# Reading a minibinder interface on a But2 domain

The starting design was a 68-residue helical minibinder set against the ubiquitin 3 binding protein But2 C-terminal domain-containing protein of an unclassified Peniophora.

Target sequence: MRTLALTSLTVALPIIALPTTHLRRSNACPADSVLDAPSFTLLALDVADSTVARALTLSGVHNTTVLVANDTDSTPPIAFTMTKGALVSDEASSLIIPTPGGLLEFGDTTSPAAAYCDVYSTSPHGTQYPYTLGVNGDTTSLSICTSSSSNVNVVVFEPTESTSYNQSSCTPVVVHIIQ

Starting binder sequence: GKTKEELEKEIEELAEELEETVKKGELTKSNKVKFAIKFFKLKGEVKGIDSKLFDKLEELIFKYIMRR

The predicted pose of the binder on its target:
């Protein structure tokens, strides 16, 4: 008769804190893209109507500086530099890693967010041009939407229902990098 | 809509304007965007039309505006 089993089984489950992967750097830019580009401007081309192209600039929306589209010559385009995947301008630099439904936010920061890339198209004979802006590694997830509170057309990553813009107004775009 | 002849006149005018701007060294970030906007409008309007003049304009746009 043997009943000397003092099993103090304290299972210390190590909480393995994985690196913060919700930044989704695993959605890293395509292999033929680059993370650095000298001074350039951004042009949004409407996917559904290729005759519609709009220069991109920065504007304040509810005390947040965001990427916005203008249809004509009325507002000159802002110049950006891409540095290690961050968009940098004299006015403001990329402030956050966009999340689905989010605007492309800019601010005064010493640590610009590395959410962007300069993507070369592999279709040299197609209608798509070789340099496009990738956001979270994706060139096809951007739309331009009408802001809910102003007459500003905002650039949105993966648009969804929002209080900041009218989702039904969203039109998918591809953003070209013009050096 | 516009005829092929009308479109090719606009294509030639834009190509000449671009080449002249480049030759004068007057290409700026602002007018590059203006050239690109005009180019995309023409590209949509000539869809389905075979035009060697447009192909030449597209080469110039790639060379000077939409770099490599």
């Amino acid at each position: 008769m043997r009943t000397l089993a003092l099993t103090s089984l304290t299972v210390a489950l190590p909480i393995i804190a994985l690196p913060t992967t919700h930044l989704r750097r695993s959605n890293a830019c395509p292999a033929d893209s680059v993370l650095d580009a000298p001074s350039f401007t951004l042009l949004a081309l409407d996917v559904a109507d290729s005759t519609v192209a709009r220069a991109l600039t920065l504007s304040g929306v509810h005390n947040t500086t965001v990427l916005v589209a203008n249809d004509t010559d009325s507002t000159p385009p802002i110049a950006f530099t891409m540095t290690k995947g961050a968009l940098v301008s004299d006015e403001a630099s990329s402030l956050i890693i966009p999340t689905p439904g989010g605007l492309l936010e800019f601010g005064d920061t010493t640590s610009p967010a590395a959410a962007y890339c300069d993507v070369y198209s592999t279709s040299p004979h197609g209608t798509q041009y070789p340099y496009t802006l990738g956001v979270n590694g994706d060139t096809t997830s951007l739309s331009i939407c009408t802001s809910s509170s102003s007459n500003v057309n905002v650039v949105v990553f993966e648009p969804t229902e929002s209080t900041s813009y009218n989702q039904s107004s969203c039109t998918p775009v591809v953003v070209h990098i013009i050096q | 809509g516009k005829t092929k002849e009308e479109l090719e006149k606009e294509i030639e005018e834009l190509a000449e304007e671009l080449e002249e701007t480049v030759k004068k060294g007057e290409l700026t970030k602002s007018n590059k965007v203006k050239f690109a906007i005009k180019f995309f409008k023409l590209k949509g309007e000539v869809k389905g039309i075979d035009s060697k003049l447009f192909d030449k304009l597209e080469e110039l746009i790639f060379k000077y505006i939409m770099r490599r």

All structures and binding effects described here were inferred by computation, and none was observed experimentally.

The binder's second helix lay across strands of the target, with Val33, Ile37 and Phe40 facing a largely nonpolar surface that included target Thr41, Leu43, Leu45 and Ala53. From the third helix, binder Phe62 met target Tyr129 and Pro130, and binder Met66 met target Ile178. Each variant was built on and compared with the reference, the best design up to that point.

## 1. Arg68Tyr

Arg68, the binder's C-terminal residue, rested against target Tyr131. Following Arg68Tyr, the complex showed impaired binding in the prediction. The tyrosine packed against target Gln128 instead. A rigid, neutral ring was probably a poor replacement for a flexible, charged side chain at this spot. The starting design remained the reference.

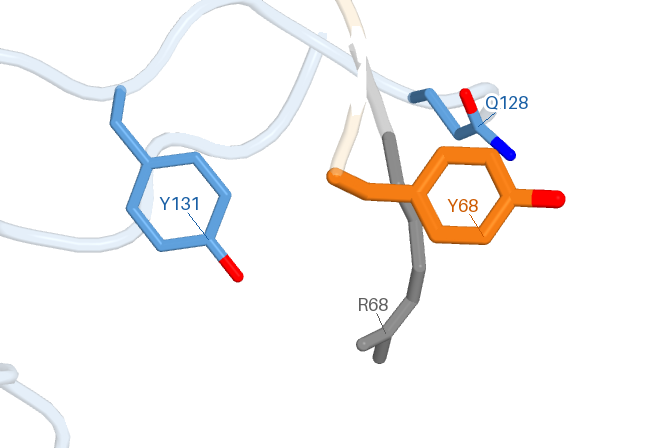
Arg68Tyr near target Gln128 and Tyr131, with the old side chain in gray, the new one in orange and target residues in blue. These views use one predicted model apiece and draw its polar contacts as dashes; some don't hold up in repeat predictions, and the text doesn't count them.

## 2. Val33Met

Binder Val33, in the second helix, touched target Thr41 and Pro77. According to the prediction, the Val33Met variant bound the target better than the reference. Methionine kept the contact with Thr41 and reached target Leu43 and Ala55. Its longer, flexible side chain probably covered nonpolar strand surface that the short, branched valine could not reach. Met33 was carried forward.

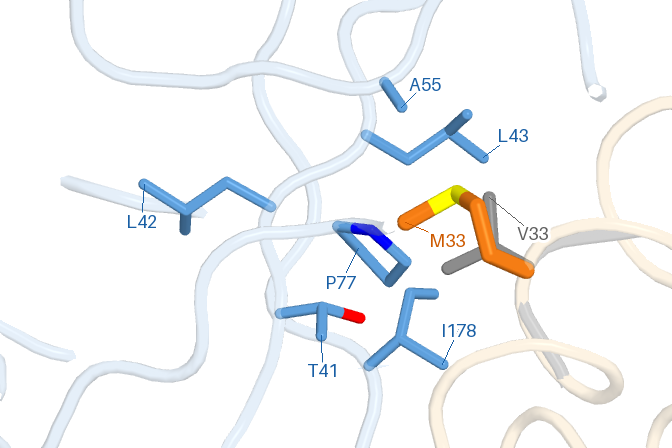
Val33Met with target Thr41, Leu43, Ala55 and Pro77.

## 3. Lys43Ile

Binder Lys43, late in the second helix, lay against target Tyr129 and hydrogen-bonded to it. In the model, Lys43Ile behaved as a severely compromised binder. Isoleucine still touched Tyr129 but could not form the hydrogen bond. New contacts elsewhere, from binder Ser30 to target Pro77 and from binder Lys41 to target Thr51, did not compensate. The position seemed to need lysine's reach and polar tip, and Lys43 stayed.

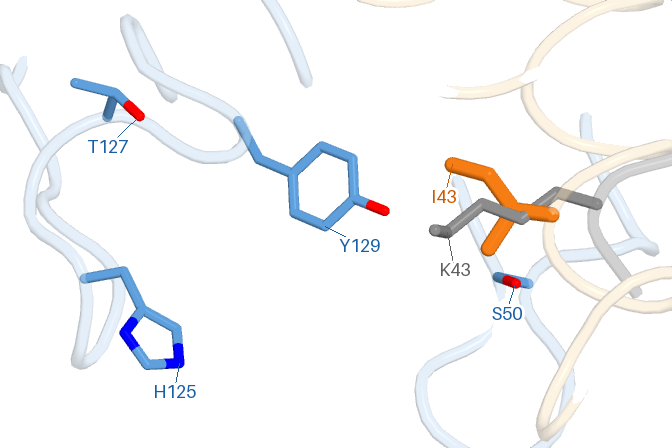
Lys43Ile with target Ser50, His125, Thr127 and Tyr129.

## 4. Lys29Gly

Near the start of the second helix, binder Lys29 hydrogen-bonded to target Ser39 and packed against that residue and target Phe40, Thr41 and Ala79. In predicted binding, the Lys29Gly variant was improved.

Glycine only grazed Thr41, but contacts shifted along the helix. Binder Lys32 gained target Ile178, binder Ile37 gained target Arg54, and binder Lys43 moved its packing from target Tyr129 to Thr51. Binder Lys34 lost target Asp73. Removing the long side chain may have let the helix settle more favorably, a reminder that a residue with many contacts need not be helping. This variant became the reference.

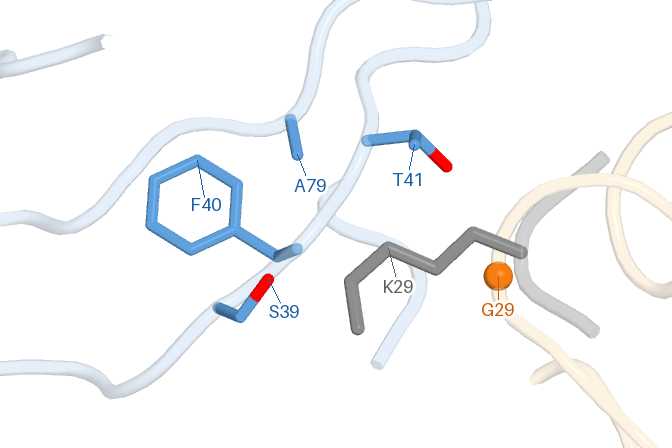
Lys29Gly with target Ser39, Phe40, Thr41 and Ala79.

## 5. Ala36Val/Arg68Gln

Binder Ala36, in the middle of the second helix, made only marginal contact with target Leu43. In the current reference, binder Arg68 formed a salt bridge with target Asp118, packed against target Tyr131 and Gln179, and hydrogen-bonded to the latter. The Ala36Val/Arg68Gln variant was predicted to lose affinity.

Valine packed against Leu43, whereas glutamine kept only a faint touch on Tyr131, and binder Lys32 lost target Ile178. The missing salt bridge was a plausible cause, but the effects of the two substitutions could not be separated. Neither was kept.

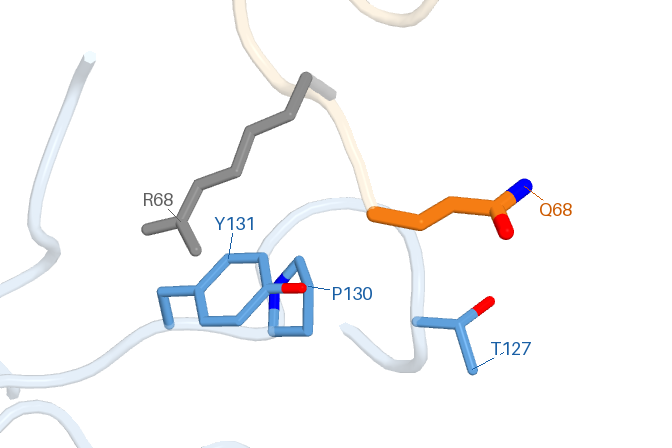
Arg68Gln with target Thr127, Pro130 and Tyr131, the old binder superimposed on the new pose.

## 6. Ile37Trp/Arg68Tyr

Binder Ile37 sat against target Ala53 and Arg54, while binder Arg68 engaged target Asp118, Tyr131 and Gln179. Following Ile37Trp/Arg68Tyr, the modelled complex showed greatly impaired binding.

The binder could not be placed reliably, so no new contacts could be assigned. Tryptophan may have been too bulky to fit against the strand. However, Arg68Tyr had already been unfavorable in an earlier reference, and Ile37Trp was not examined alone. The pair was discarded.

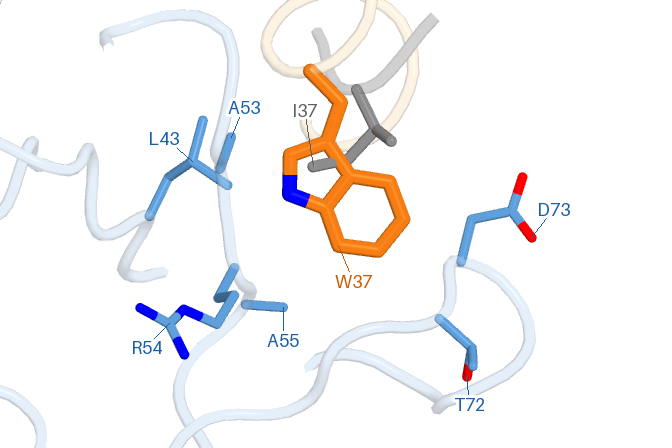
Ile37Trp with target Leu43, Ala53, Arg54 and Ala55.

## 7. Arg68Ser

This variant changed only binder Arg68, the partner of target Asp118, Tyr131 and Gln179. According to the prediction, Arg68Ser bound the target worse than the reference. Serine hydrogen-bonded to the backbone of Gln179 but lost the salt bridge and the packing. Together with the tyrosine and glutamine variants, this suggested that polarity was not enough, and that arginine's length and charge both mattered. Arg68 was retained.

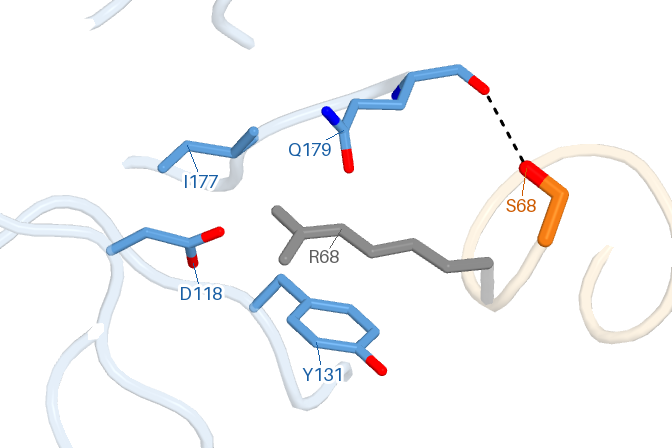
Arg68Ser with target Asp118, Tyr131, Ile177 and Gln179.

## 8. Lys47Ala

Binder Lys47, in the loop after the second helix, formed a salt bridge with target Asp49. Variant Lys47Ala behaved as a compromised binder in the prediction. Alanine made no consistent contact with the target. The charge pair probably helped to secure this end of the helix against the target loop, and the reference kept its lysine.

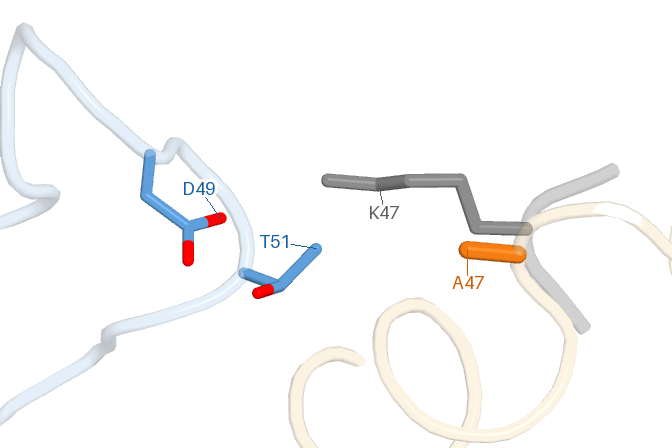
Lys47Ala with target Asp49 and Thr51.

## 9. Phe40Thr

Binder Phe40 projected from the second helix into a patch formed by target Leu43, Leu45, Thr51, Ala53 and Tyr129. In terms of computed binding, the Phe40Thr variant was strongly impaired.

Threonine still touched Leu45 and Ala53 and hydrogen-bonded to Tyr129. The backbone of binder Ala36 also bonded to Tyr129, and binder Ile37 exchanged target Arg54 for Leu43. Meanwhile, binder Lys32 lost target Ile178 and binder Met33 lost target Pro77. The small side chain apparently left the patch underfilled and disturbed the seating of the helix, which new hydrogen bonds could not offset. Phe40 stayed.

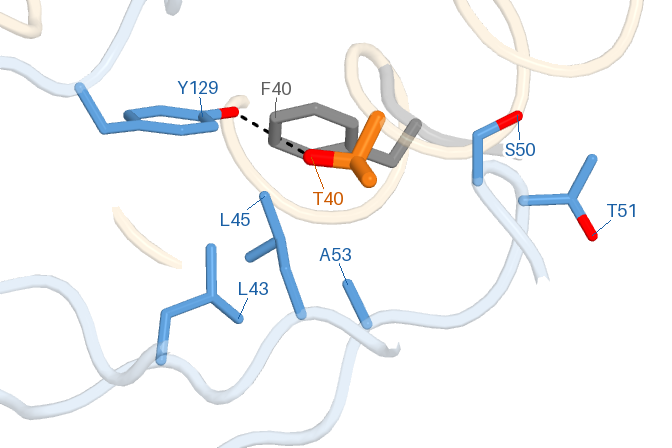
Phe40Thr with target Leu43, Leu45, Thr51, Ala53 and Tyr129.

## 10. Ser30Asn

Binder Ser30, early in the second helix, just brushed target Pro77. The Ser30Asn variant was predicted to keep roughly the same affinity. Asparagine lay lightly against target Pro76 and Pro77. Exchanging one small polar residue for another at the rim probably buried little extra surface, and the reference was left as it was.

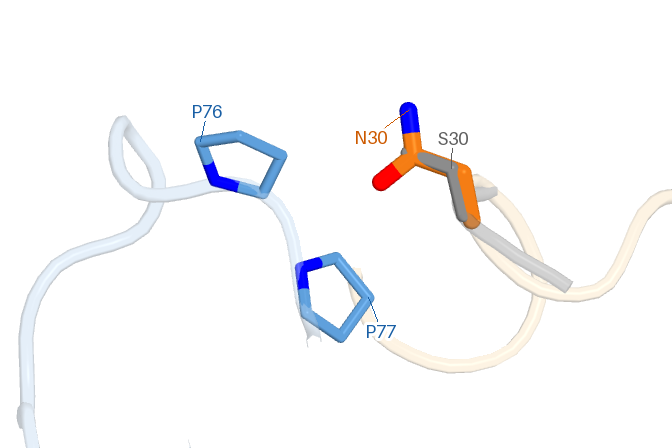
Ser30Asn with target Pro76 and Pro77.

## 11. Phe39Lys

Binder Phe39, also in the second helix, had only a glancing contact with target Tyr129. Following Phe39Lys, the complex showed weaker predicted binding. The lysine hydrogen-bonded to Tyr129, but the salt bridge between binder Lys47 and target Asp49 disappeared. Phenylalanine may have supported the binder's own packing, although the interface contacts could not establish this. The substitution was not adopted.

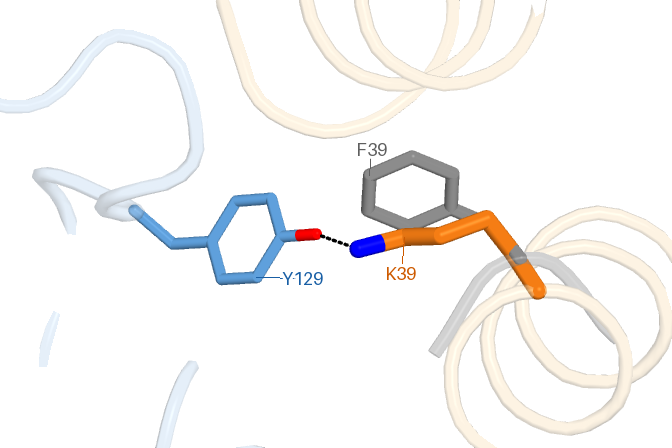
Phe39Lys with target Tyr129.

## 12. Phe40Met

Methionine replaced binder Phe40, whose ring contacted target Leu43, Leu45, Thr51, Ala53 and Tyr129. According to the prediction, the Phe40Met variant bound far worse than the reference.

Methionine retained only Leu45 and Tyr129. As with threonine, binder Lys32, Met33 and Ile37 lost their respective contacts with target Ile178, Pro77 and Arg54. Hydrophobicity alone thus seemed insufficient: the broad, rigid ring probably both filled the patch and positioned the helix. Phe40 was again retained.

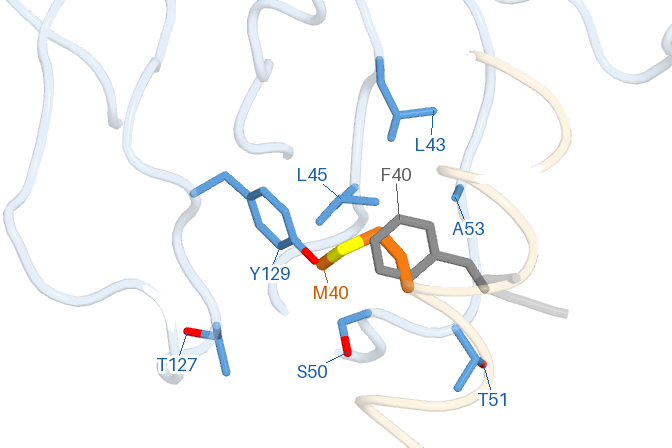
Phe40Met with target Leu43, Leu45, Thr51, Ala53 and Tyr129.

## 13. Ala36Leu/Met66Phe

Binder Ala36 scarcely reached target Leu43, and binder Met66, in the third helix, packed against target Tyr129, His176 and Ile178. Variant Ala36Leu/Met66Phe behaved as an improved binder in the model.

Leucine spanned target Leu43 and Ile178. Phenylalanine kept Tyr129 and Ile178 and exchanged His176 for target Pro130. The larger nonpolar side chains probably tightened the packing around Ile178 from both helices, though neither could be credited individually. Both entered the reference.

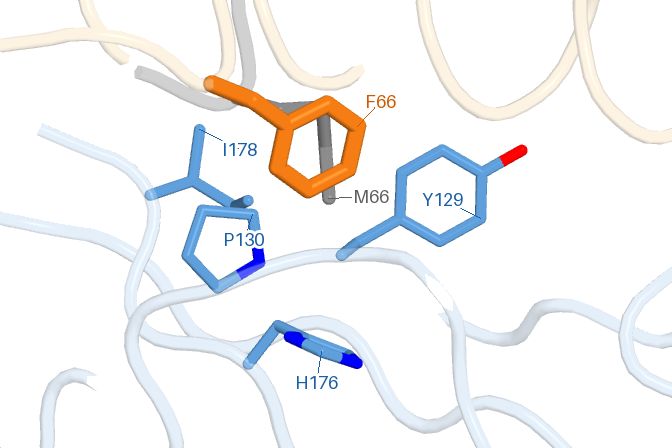
Met66Phe with target Tyr129, Pro130, His176 and Ile178.

## 14. Lys32Ile

Binder Lys32 lay along target Ile178 and Gln179 and hydrogen-bonded to the backbone of Gln179. The Lys32Ile variant lost affinity in the prediction. Isoleucine hardly touched either residue and could not supply the hydrogen bond. As at binder position 43, lysine probably served twice over, packing with its aliphatic stem and bonding with its amino group. Lys32 was kept.

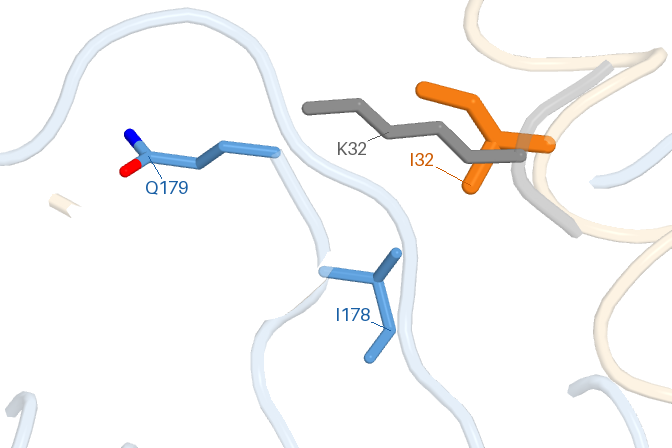
Lys32Ile with target Ile178 and Gln179.

## 15. Gly44Ala

Binder Gly44, toward the end of the second helix, was in slight contact with target Thr51. In predicted binding, the Gly44Ala variant was essentially unchanged. The added methyl group packed against Thr51, and binder Phe66 picked up target His176. These additions were apparently too minor to matter, and the reference kept Gly44.

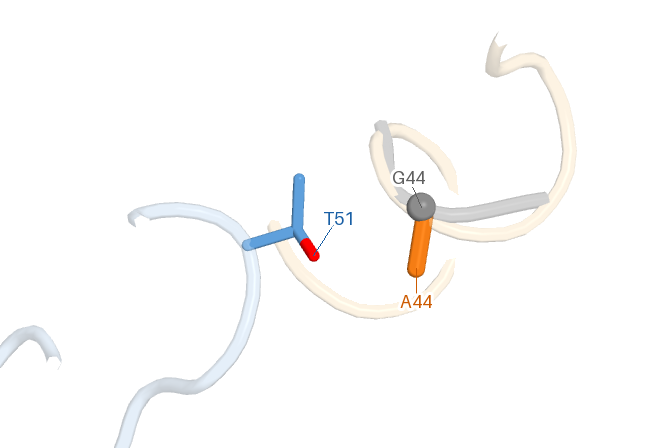
Gly44Ala with target Thr51.

## The best design and what the target favors

The best design was variant 13, which carried Lys29Gly/Val33Met/Ala36Leu/Met66Phe. It was predicted to bind far better than the starting design, with a confidently modelled interface.

Final binder sequence: GKTKEELEKEIEELAEELEETVKKGELTGSNKMKFLIKFFKLKGEVKGIDSKLFDKLEELIFKYIFRR

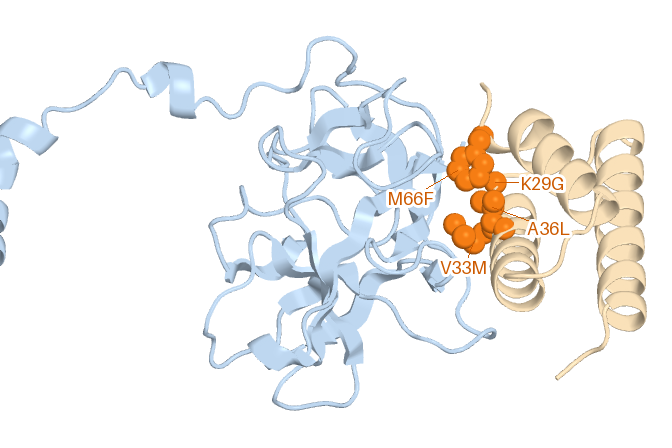
The whole final complex, with the target in pale blue, the binder in pale orange and the side chains that differ from the start as orange spheres.

The predictions favored a nonpolar core centered on binder Phe40, whose aromatic ring covered target Leu43, Leu45 and Ala53 and reached Tyr129. Beside it they favored the long, flexible Met33 over the target strands, and Leu36 and Phe66 as a pair around target Ile178. Binder Ile37 and Phe62 added packing and binder Glu58 hydrogen-bonded to target Tyr129, but none of these was varied alone.

Around that core, the predictions favored long, positively charged binder side chains: Lys32 at target Gln179, Lys43 at target Tyr129, Lys47 at target Asp49 and Arg68 at target Asp118. Binder position 29 did better as glycine than as lysine, while positions 30 and 44 tolerated small changes.

The computed results argued against giving up the ring at binder position 40, replacing those basic residues with neutral ones, putting lysine at binder position 39 and, less certainly, crowding binder position 37. Added hydrogen bonds did not rescue variants that lost core packing or a salt bridge.